Client: Which surface of the target does this binder cover?

Consultant: It covers a stretch of strands and neighbouring loops on the bacterial putative septation protein SpoVG, where aromatic side chains lie among lysines and arginines.

Client: Here is the target sequence: MNITEVKIFPRAAAEGEDQKLKAYASITFDESFVVWGLKVIDGKNGLFVVMPSRKLSDGTFKDIAHPLNNETRGQIEKLVLDKYSNITQGSEERAQ

And here is the starting minibinder, 85 residues long: SFEKQLEALLAKNGMSLEEFMTIVDDLKEELKDAKLTDDQKKTVASTFGAAVVSIVANGGSAEDLAAATVAAFAMIDKLAAKNNS

Folding the sequences together gives this model.
Amino acid sequence: MNITEVKIFPRAAAEGEDQKLKAYASITFDESFVVWGLKVIDGKNGLFVVMPSRKLSDGTFKDIAHPLNNETRGQIEKLVLDKYSNITQGSEERAQ
Amino acid sequence: SFEKQLEALLAKNGMSLEEFMTIVDDLKEELKDAKLTDDQKKTVASTFGAAVVSIVANGGSAEDLAAATVAAFAMIDKLAAKNNS
């Protein structure tokens, strides 16, 4: 199972406050399966990726999709963060 | 109903209702913490909803829904700044 596409939808930086949510992402597997709603979060120890999840009325969180092994989880995070960095390092990304 | 129409059109665009609802949950959380009036929060929510309806009606994509979400966050930021000025 291979990740065949990563899309990044960065949040425009707002003046004044450090915005934790930096971007939404989608990942496509084998050109055949897509997961939407991944988030790039800027934590105090750097950027990390959160799977799409719902905050239930009882305050608990439930992932609506998740990787089944650490290799896939690592691939998702690496590719999403690499794409995010590519887009945000180049303010000229509008051409691509 | 709108929800049924939304679910059907989301599925057509390769997004589940559950995936869309995670985006809605994110927006709700941002609105909860925002320094906006209730009317301003309602305006953000209705503007986002109208954008979603338009995107779905025009055969848009999940990318268009993400852009609408970013625009809603931008609207929150602008309204909050106006309240603080």

How do they meet?

Consultant: Mainly through binder helices 2 and 4, which cover the target's Phe9, Tyr24 and Trp36 and form salt bridges with its Lys7, Arg11, Lys39 and Arg54. Every structure and binding verdict here is a computed prediction, with nothing measured. Each mutant is compared with its parent, the best design up to that point.

Client: What does p.Thr22Ile do?

Consultant: It is predicted to bind worse, so the parent stays. Thr22, in helix 2, rests against the target's Pro52, Ser53, Arg54 and Ile64. The isoleucine mutant cannot be placed reliably, so contacts offer no explanation.

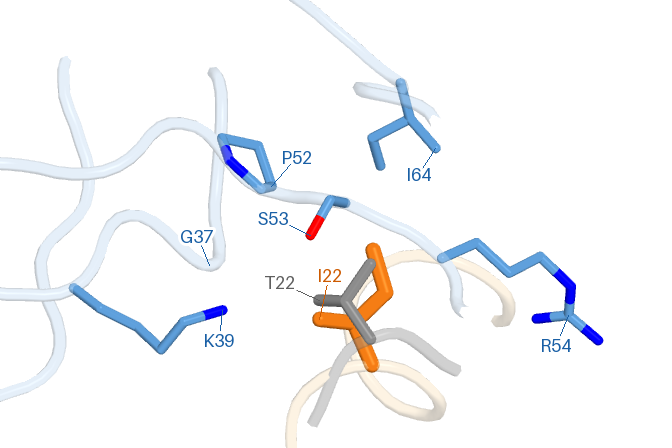
The p.Thr22Ile site, with the old side chain gray, the new one orange, and target residues including Pro52, Arg54 and Ile64 blue. In every panel, a dashed line is a polar contact in that particular model; the text counts only contacts that most of the models share.

Client: And p.Ala66Met?

Consultant: This mutant is predicted to bind far better and becomes the parent. In helix 4, Ala66 reaches only the target's Phe9, whereas methionine also reaches Tyr24 and Trp36. Its long, flexible, nonpolar chain probably fills space between the rings, outweighing a lost contact between binder Val70 and target Arg11.

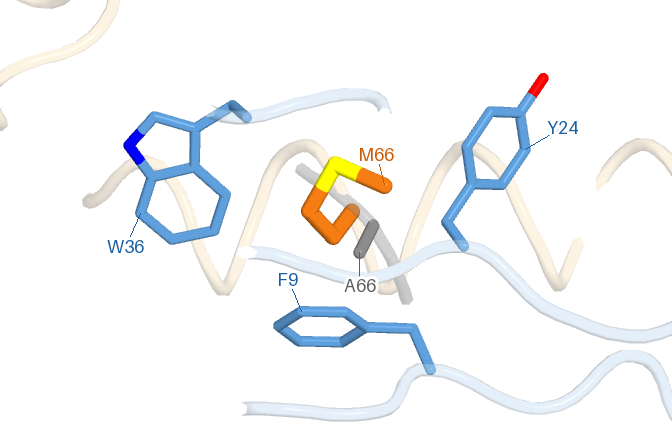
Substitution p.Ala66Met with target Phe9, Tyr24 and Trp36.

Client: What about p.Glu18Asp?

Consultant: Predicted binding is about the same, and Glu18 stays. Either acid at this helix 2 position pairs with target Arg54 and touches Ile64. Binder Thr22 loses target Pro52, and binder Glu29 its salt bridge to Lys55, at no evident cost.

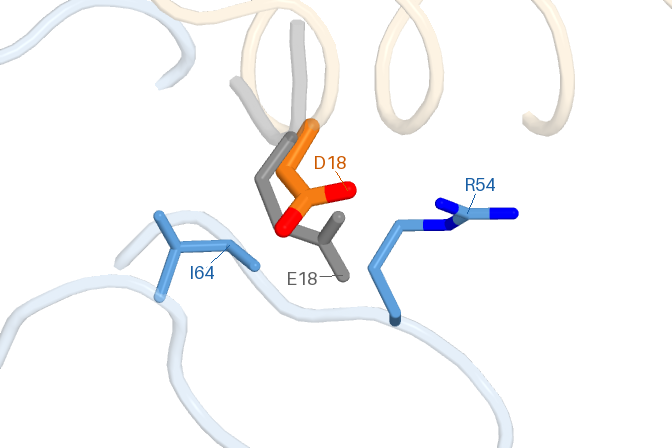
Substitution p.Glu18Asp with target Arg54 and Ile64.

Client: How does p.Glu29Leu fare?

Consultant: It is predicted to bind much like the parent, which is retained. Leucine gives up the salt bridge from helix 2 to target Lys55 and finds no lasting partner, suggesting that this charge pair contributes little.

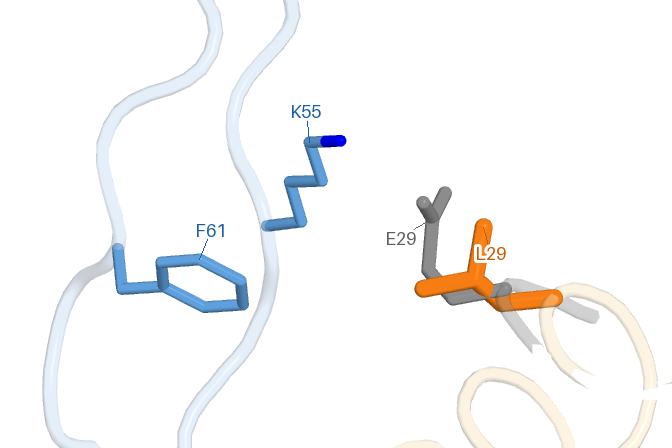
Substitution p.Glu29Leu with target Lys55 and Phe61.

Client: And p.Ile23Ser/p.Glu63Val?

Consultant: Little change in binding is predicted, so neither is kept. Serine in helix 2 still touches target Tyr24. Valine in helix 4 still lies against target Lys7 and Phe9, but cannot form glutamate's salt bridge with Lys7. Contacts also shift elsewhere, and opposing effects could be cancelling.

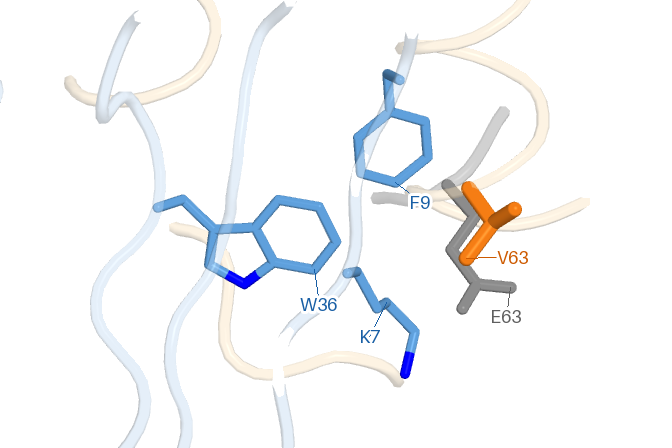
Substitution p.Glu63Val with target Lys7, Phe9 and Trp36.

Client: What comes of p.Asn13Asp/p.Ala74Asn?

Consultant: The pair is predicted to bind better, and both enter the parent. In helix 1, Asn13 only grazes target Trp36, while Asp13 makes a backbone hydrogen bond to it. In helix 4, Ala74 has no stable partner, while Asn74 sits against target Ala12 and hydrogen-bonds to its backbone. Binder Asp77 also gains a hydrogen bond to target Gln19, though helix 2 sheds some contacts. The added polar bonds may explain the gain, but neither substitution can be credited alone.

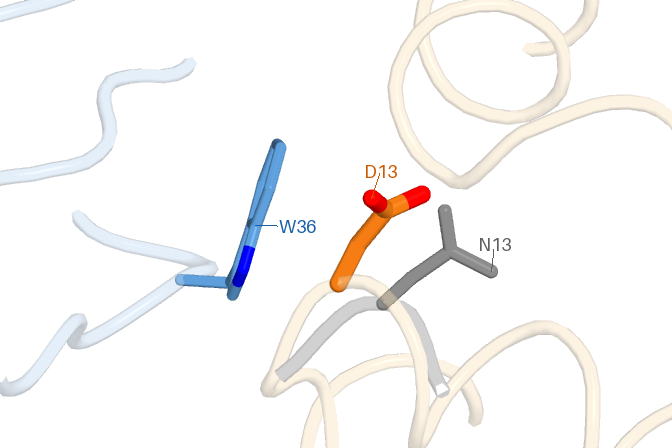
Substitution p.Asn13Asp with target Trp36.

Client: What about p.Glu19Gln/p.Ala62Ile?

Consultant: Worse binding is predicted, and the parent stands. Glu19, in helix 2, lies against target Trp36 and hydrogen-bonds to its backbone; glutamine touches target Ile64 instead. Position 62, in helix 4, contacts Trp36 with either side chain. Binder Glu18, Ile23 and Asp26 also lose contacts. This mutant alone cannot show which substitution is responsible.

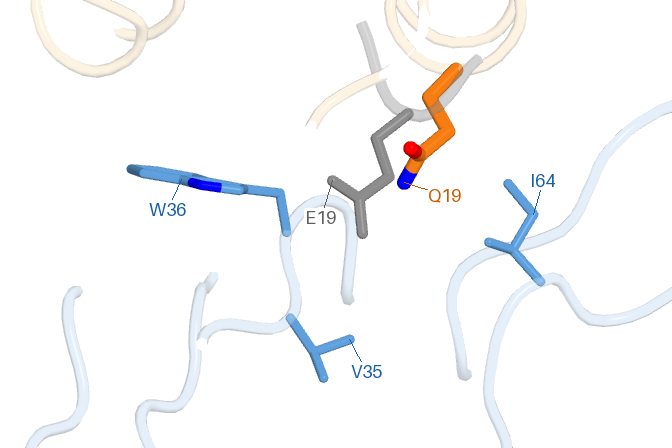
Substitution p.Glu19Gln with target Val35, Trp36 and Ile64.

Client: And p.Ala67Lys?

Consultant: Predicted binding hardly moves, so alanine stays. Ala67, in helix 4, has no consistent target contact, and lysine merely brushes target Phe9. The position seems peripheral.

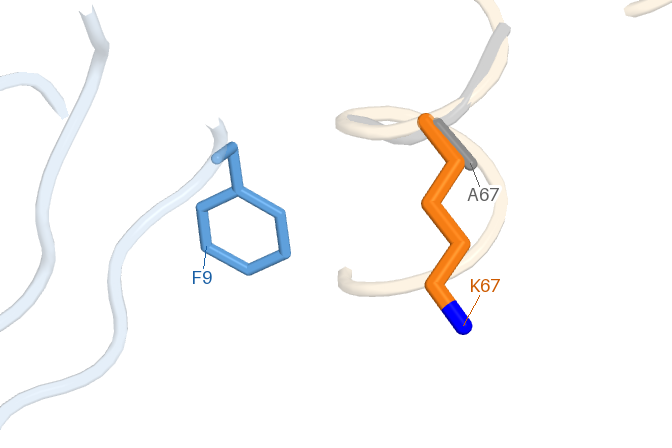
Substitution p.Ala67Lys with target Phe9.

Client: What does p.Ala62Val give?

Consultant: It is predicted to bind about as well as the parent and is not adopted. Valine touches target Trp36 as alanine does, so a little extra bulk appears tolerated. Elsewhere, binder Thr69 gains target Tyr24 while binder Ile23 loses target Gly37.

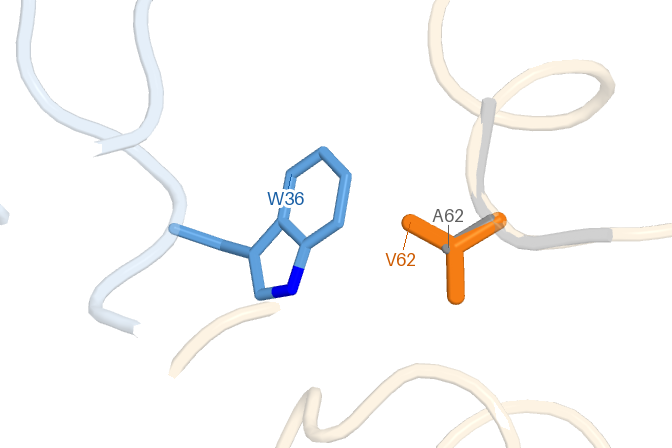
Substitution p.Ala62Val with target Trp36.

Client: How about p.Asp26Phe?

Consultant: Binding is predicted to be similar, and Asp26 remains. From helix 2, aspartate hydrogen-bonds to target Tyr24 and pairs with Lys39. Phenylalanine instead leans on target Leu21 and Lys39, while binder Ile23 gains a backbone hydrogen bond to Tyr24. The exchange may roughly balance.

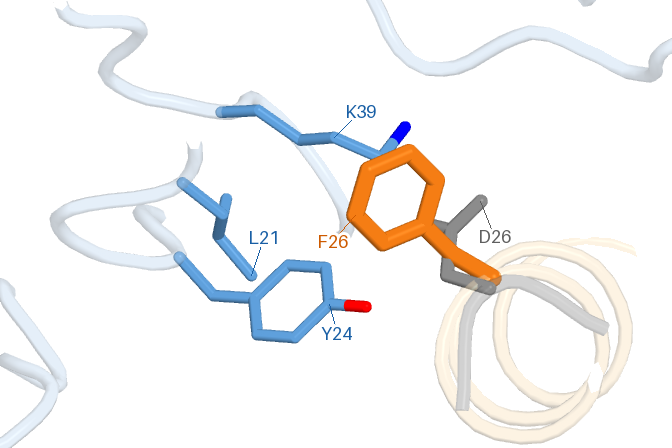
Substitution p.Asp26Phe with target Leu21, Tyr24 and Lys39.

Client: And p.Phe73Val?

Consultant: No clear binding difference is predicted, leaving the parent in place. The helix 4 ring touches target Arg11, Leu21 and Tyr24; valine keeps only Arg11, and binder Asp26 loses its hydrogen bond to Tyr24. Binder Glu30 and Thr69 pick up Leu21 and Tyr24 respectively, perhaps compensating.

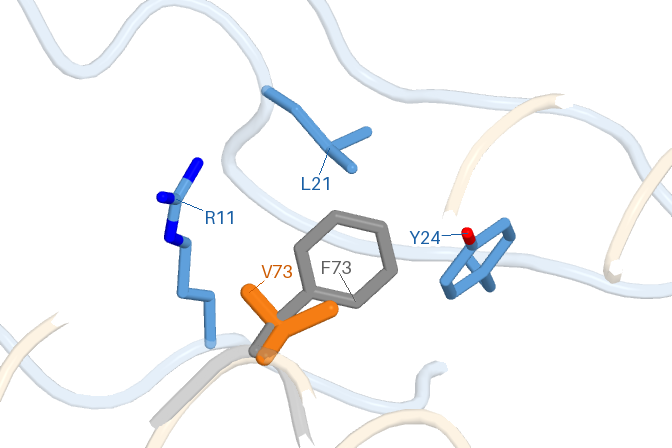
Substitution p.Phe73Val with target Arg11, Leu21 and Tyr24.

Client: What happens with p.Gly14Tyr?

Consultant: The mutant is predicted to bind worse and is set aside. Both residues only skim target Val34 and Trp36, so contacts do not explain it. This binder loop may need a backbone shape that glycine adopts more easily.

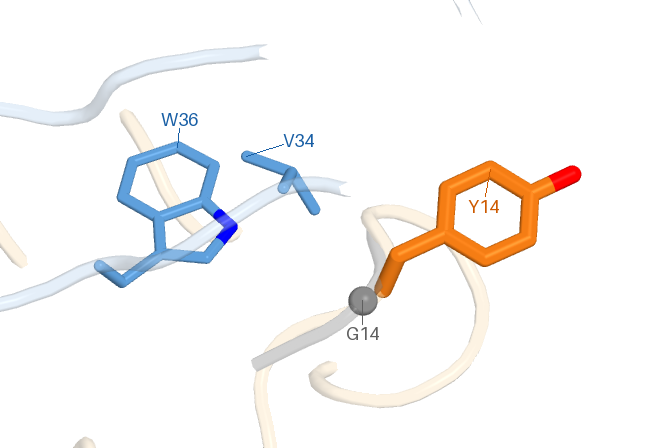
Substitution p.Gly14Tyr with target Val34 and Trp36.

Client: And p.Glu19Gln/p.Ala50Ser?

Consultant: Predicted binding is essentially unchanged, and neither carries forward. Glutamine again trades target Trp36 for Ile64, while position 50, in helix 3, makes no sustained target contact either way. That hints that Ile62 contributes to the setback with p.Glu19Gln/p.Ala62Ile, although neither pair isolates a substitution.

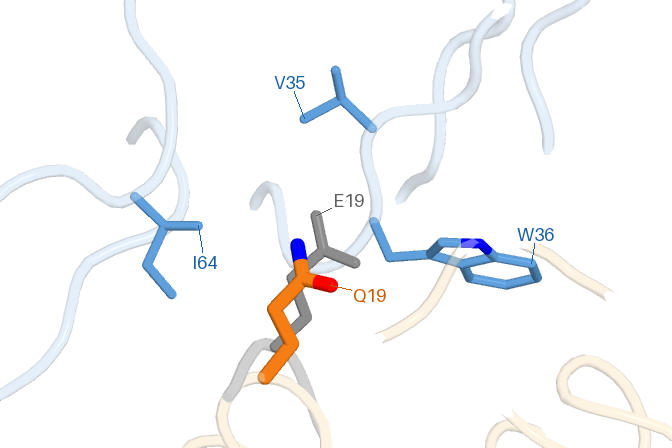
Substitution p.Glu19Gln beside target Val35, Trp36 and Ile64.

Client: What about p.Met66Tyr?

Consultant: Far worse binding is predicted, so methionine stays. Tyrosine still meets target Phe9, Tyr24 and Trp36, and adds a hydrogen bond to the Gly37 backbone. However, despite some new contacts elsewhere, binder Asp13 and Glu19 lose their hydrogen bonds to Trp36. The rigid ring plausibly fits poorly where methionine can bend, displacing its neighbours.

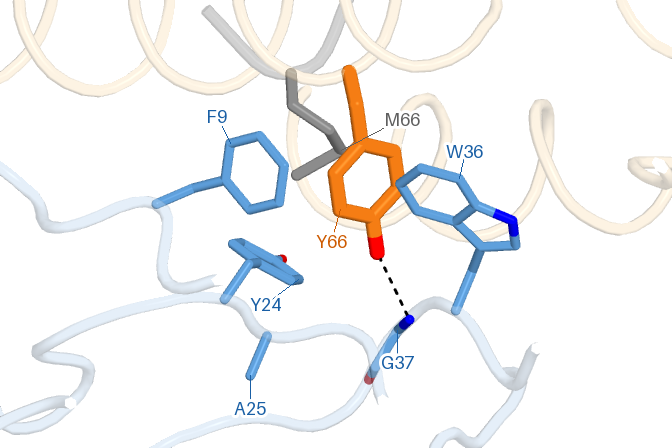
Substitution p.Met66Tyr with target Phe9, Tyr24, Trp36 and Gly37.

Client: How does p.Glu19Val fare?

Consultant: It is predicted to bind better and becomes the parent. Valine gives up the hydrogen bond to the backbone of target Trp36 but nestles against both Trp36 and Ile64, whereas glutamate in the parent reaches only the former and glutamine only the latter. A compact nonpolar group seems to suit this spot, even though binder Ile23 and Asp26 lose some packing.

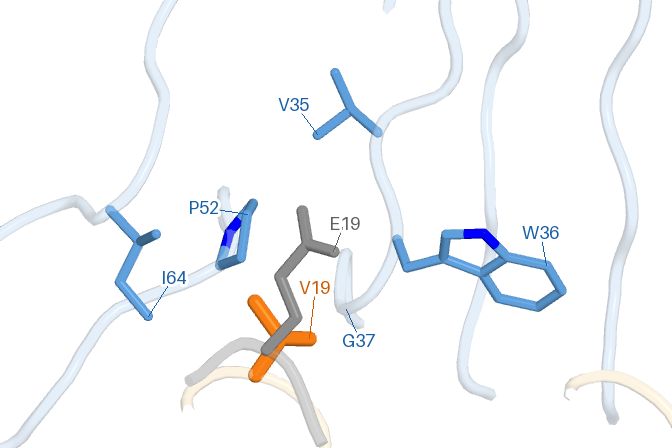
Substitution p.Glu19Val with target residues including Trp36 and Ile64.

Client: And p.Met15Ile?

Consultant: This mutant is predicted to bind far worse, so Met15 stays. Either loop residue contacts target Trp36, and binder Phe20 and Ile23 now reach it too. But binder Asp13 loses its backbone hydrogen bond there, and binder Glu63 its packing against target Lys7. Branching near the backbone may reshape the loop unfavourably.

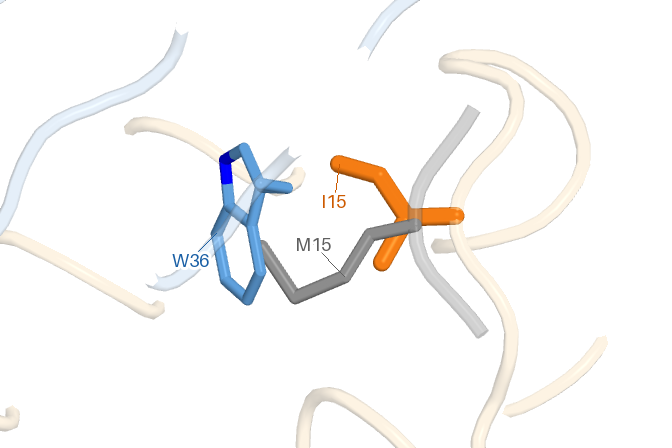
Substitution p.Met15Ile with target Trp36.

Client: Which design ranks highest overall?

Consultant: The one carrying p.Asn13Asp/p.Glu19Val/p.Ala66Met/p.Ala74Asn. It is predicted to bind far better than the start, with a confidently modelled interface.

Its sequence is: SFEKQLEALLAKDGMSLEVFMTIVDDLKEELKDAKLTDDQKKTVASTFGAAVVSIVANGGSAEDLMAATVAAFNMIDKLAAKNNS

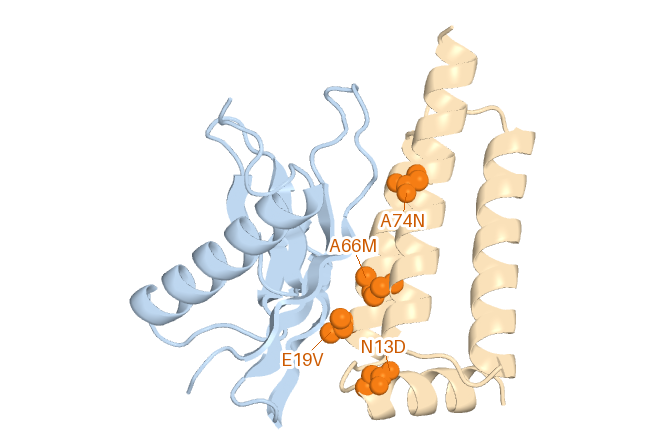
The whole final complex, with the target pale blue, the binder pale orange, and side chains that differ from the start as orange spheres.

Client: So what does this target want from a binder?

Consultant: The predictions favour well-fitted nonpolar side chains over its aromatic patch: flexible Met66 across target Phe9, Tyr24 and Trp36, Met15 and a small residue at 62 against Trp36, and compact Val19 touching target Trp36 and Ile64. Around these, they favour binder Asp13 and Asn74 as a pair, hydrogen-bonding to target Trp36 and Ala12. Binder acids at 18, 26, 30, 63 and 77 meet the target's positive charges, though the salt bridges from 26 and 63 appear replaceable.

They disfavour tyrosine at binder positions 66 and 14, isoleucine at 15 and 22, and possibly isoleucine at 62. Fit around target Trp36 seems to matter more than simply adding bulk or another hydrogen bond.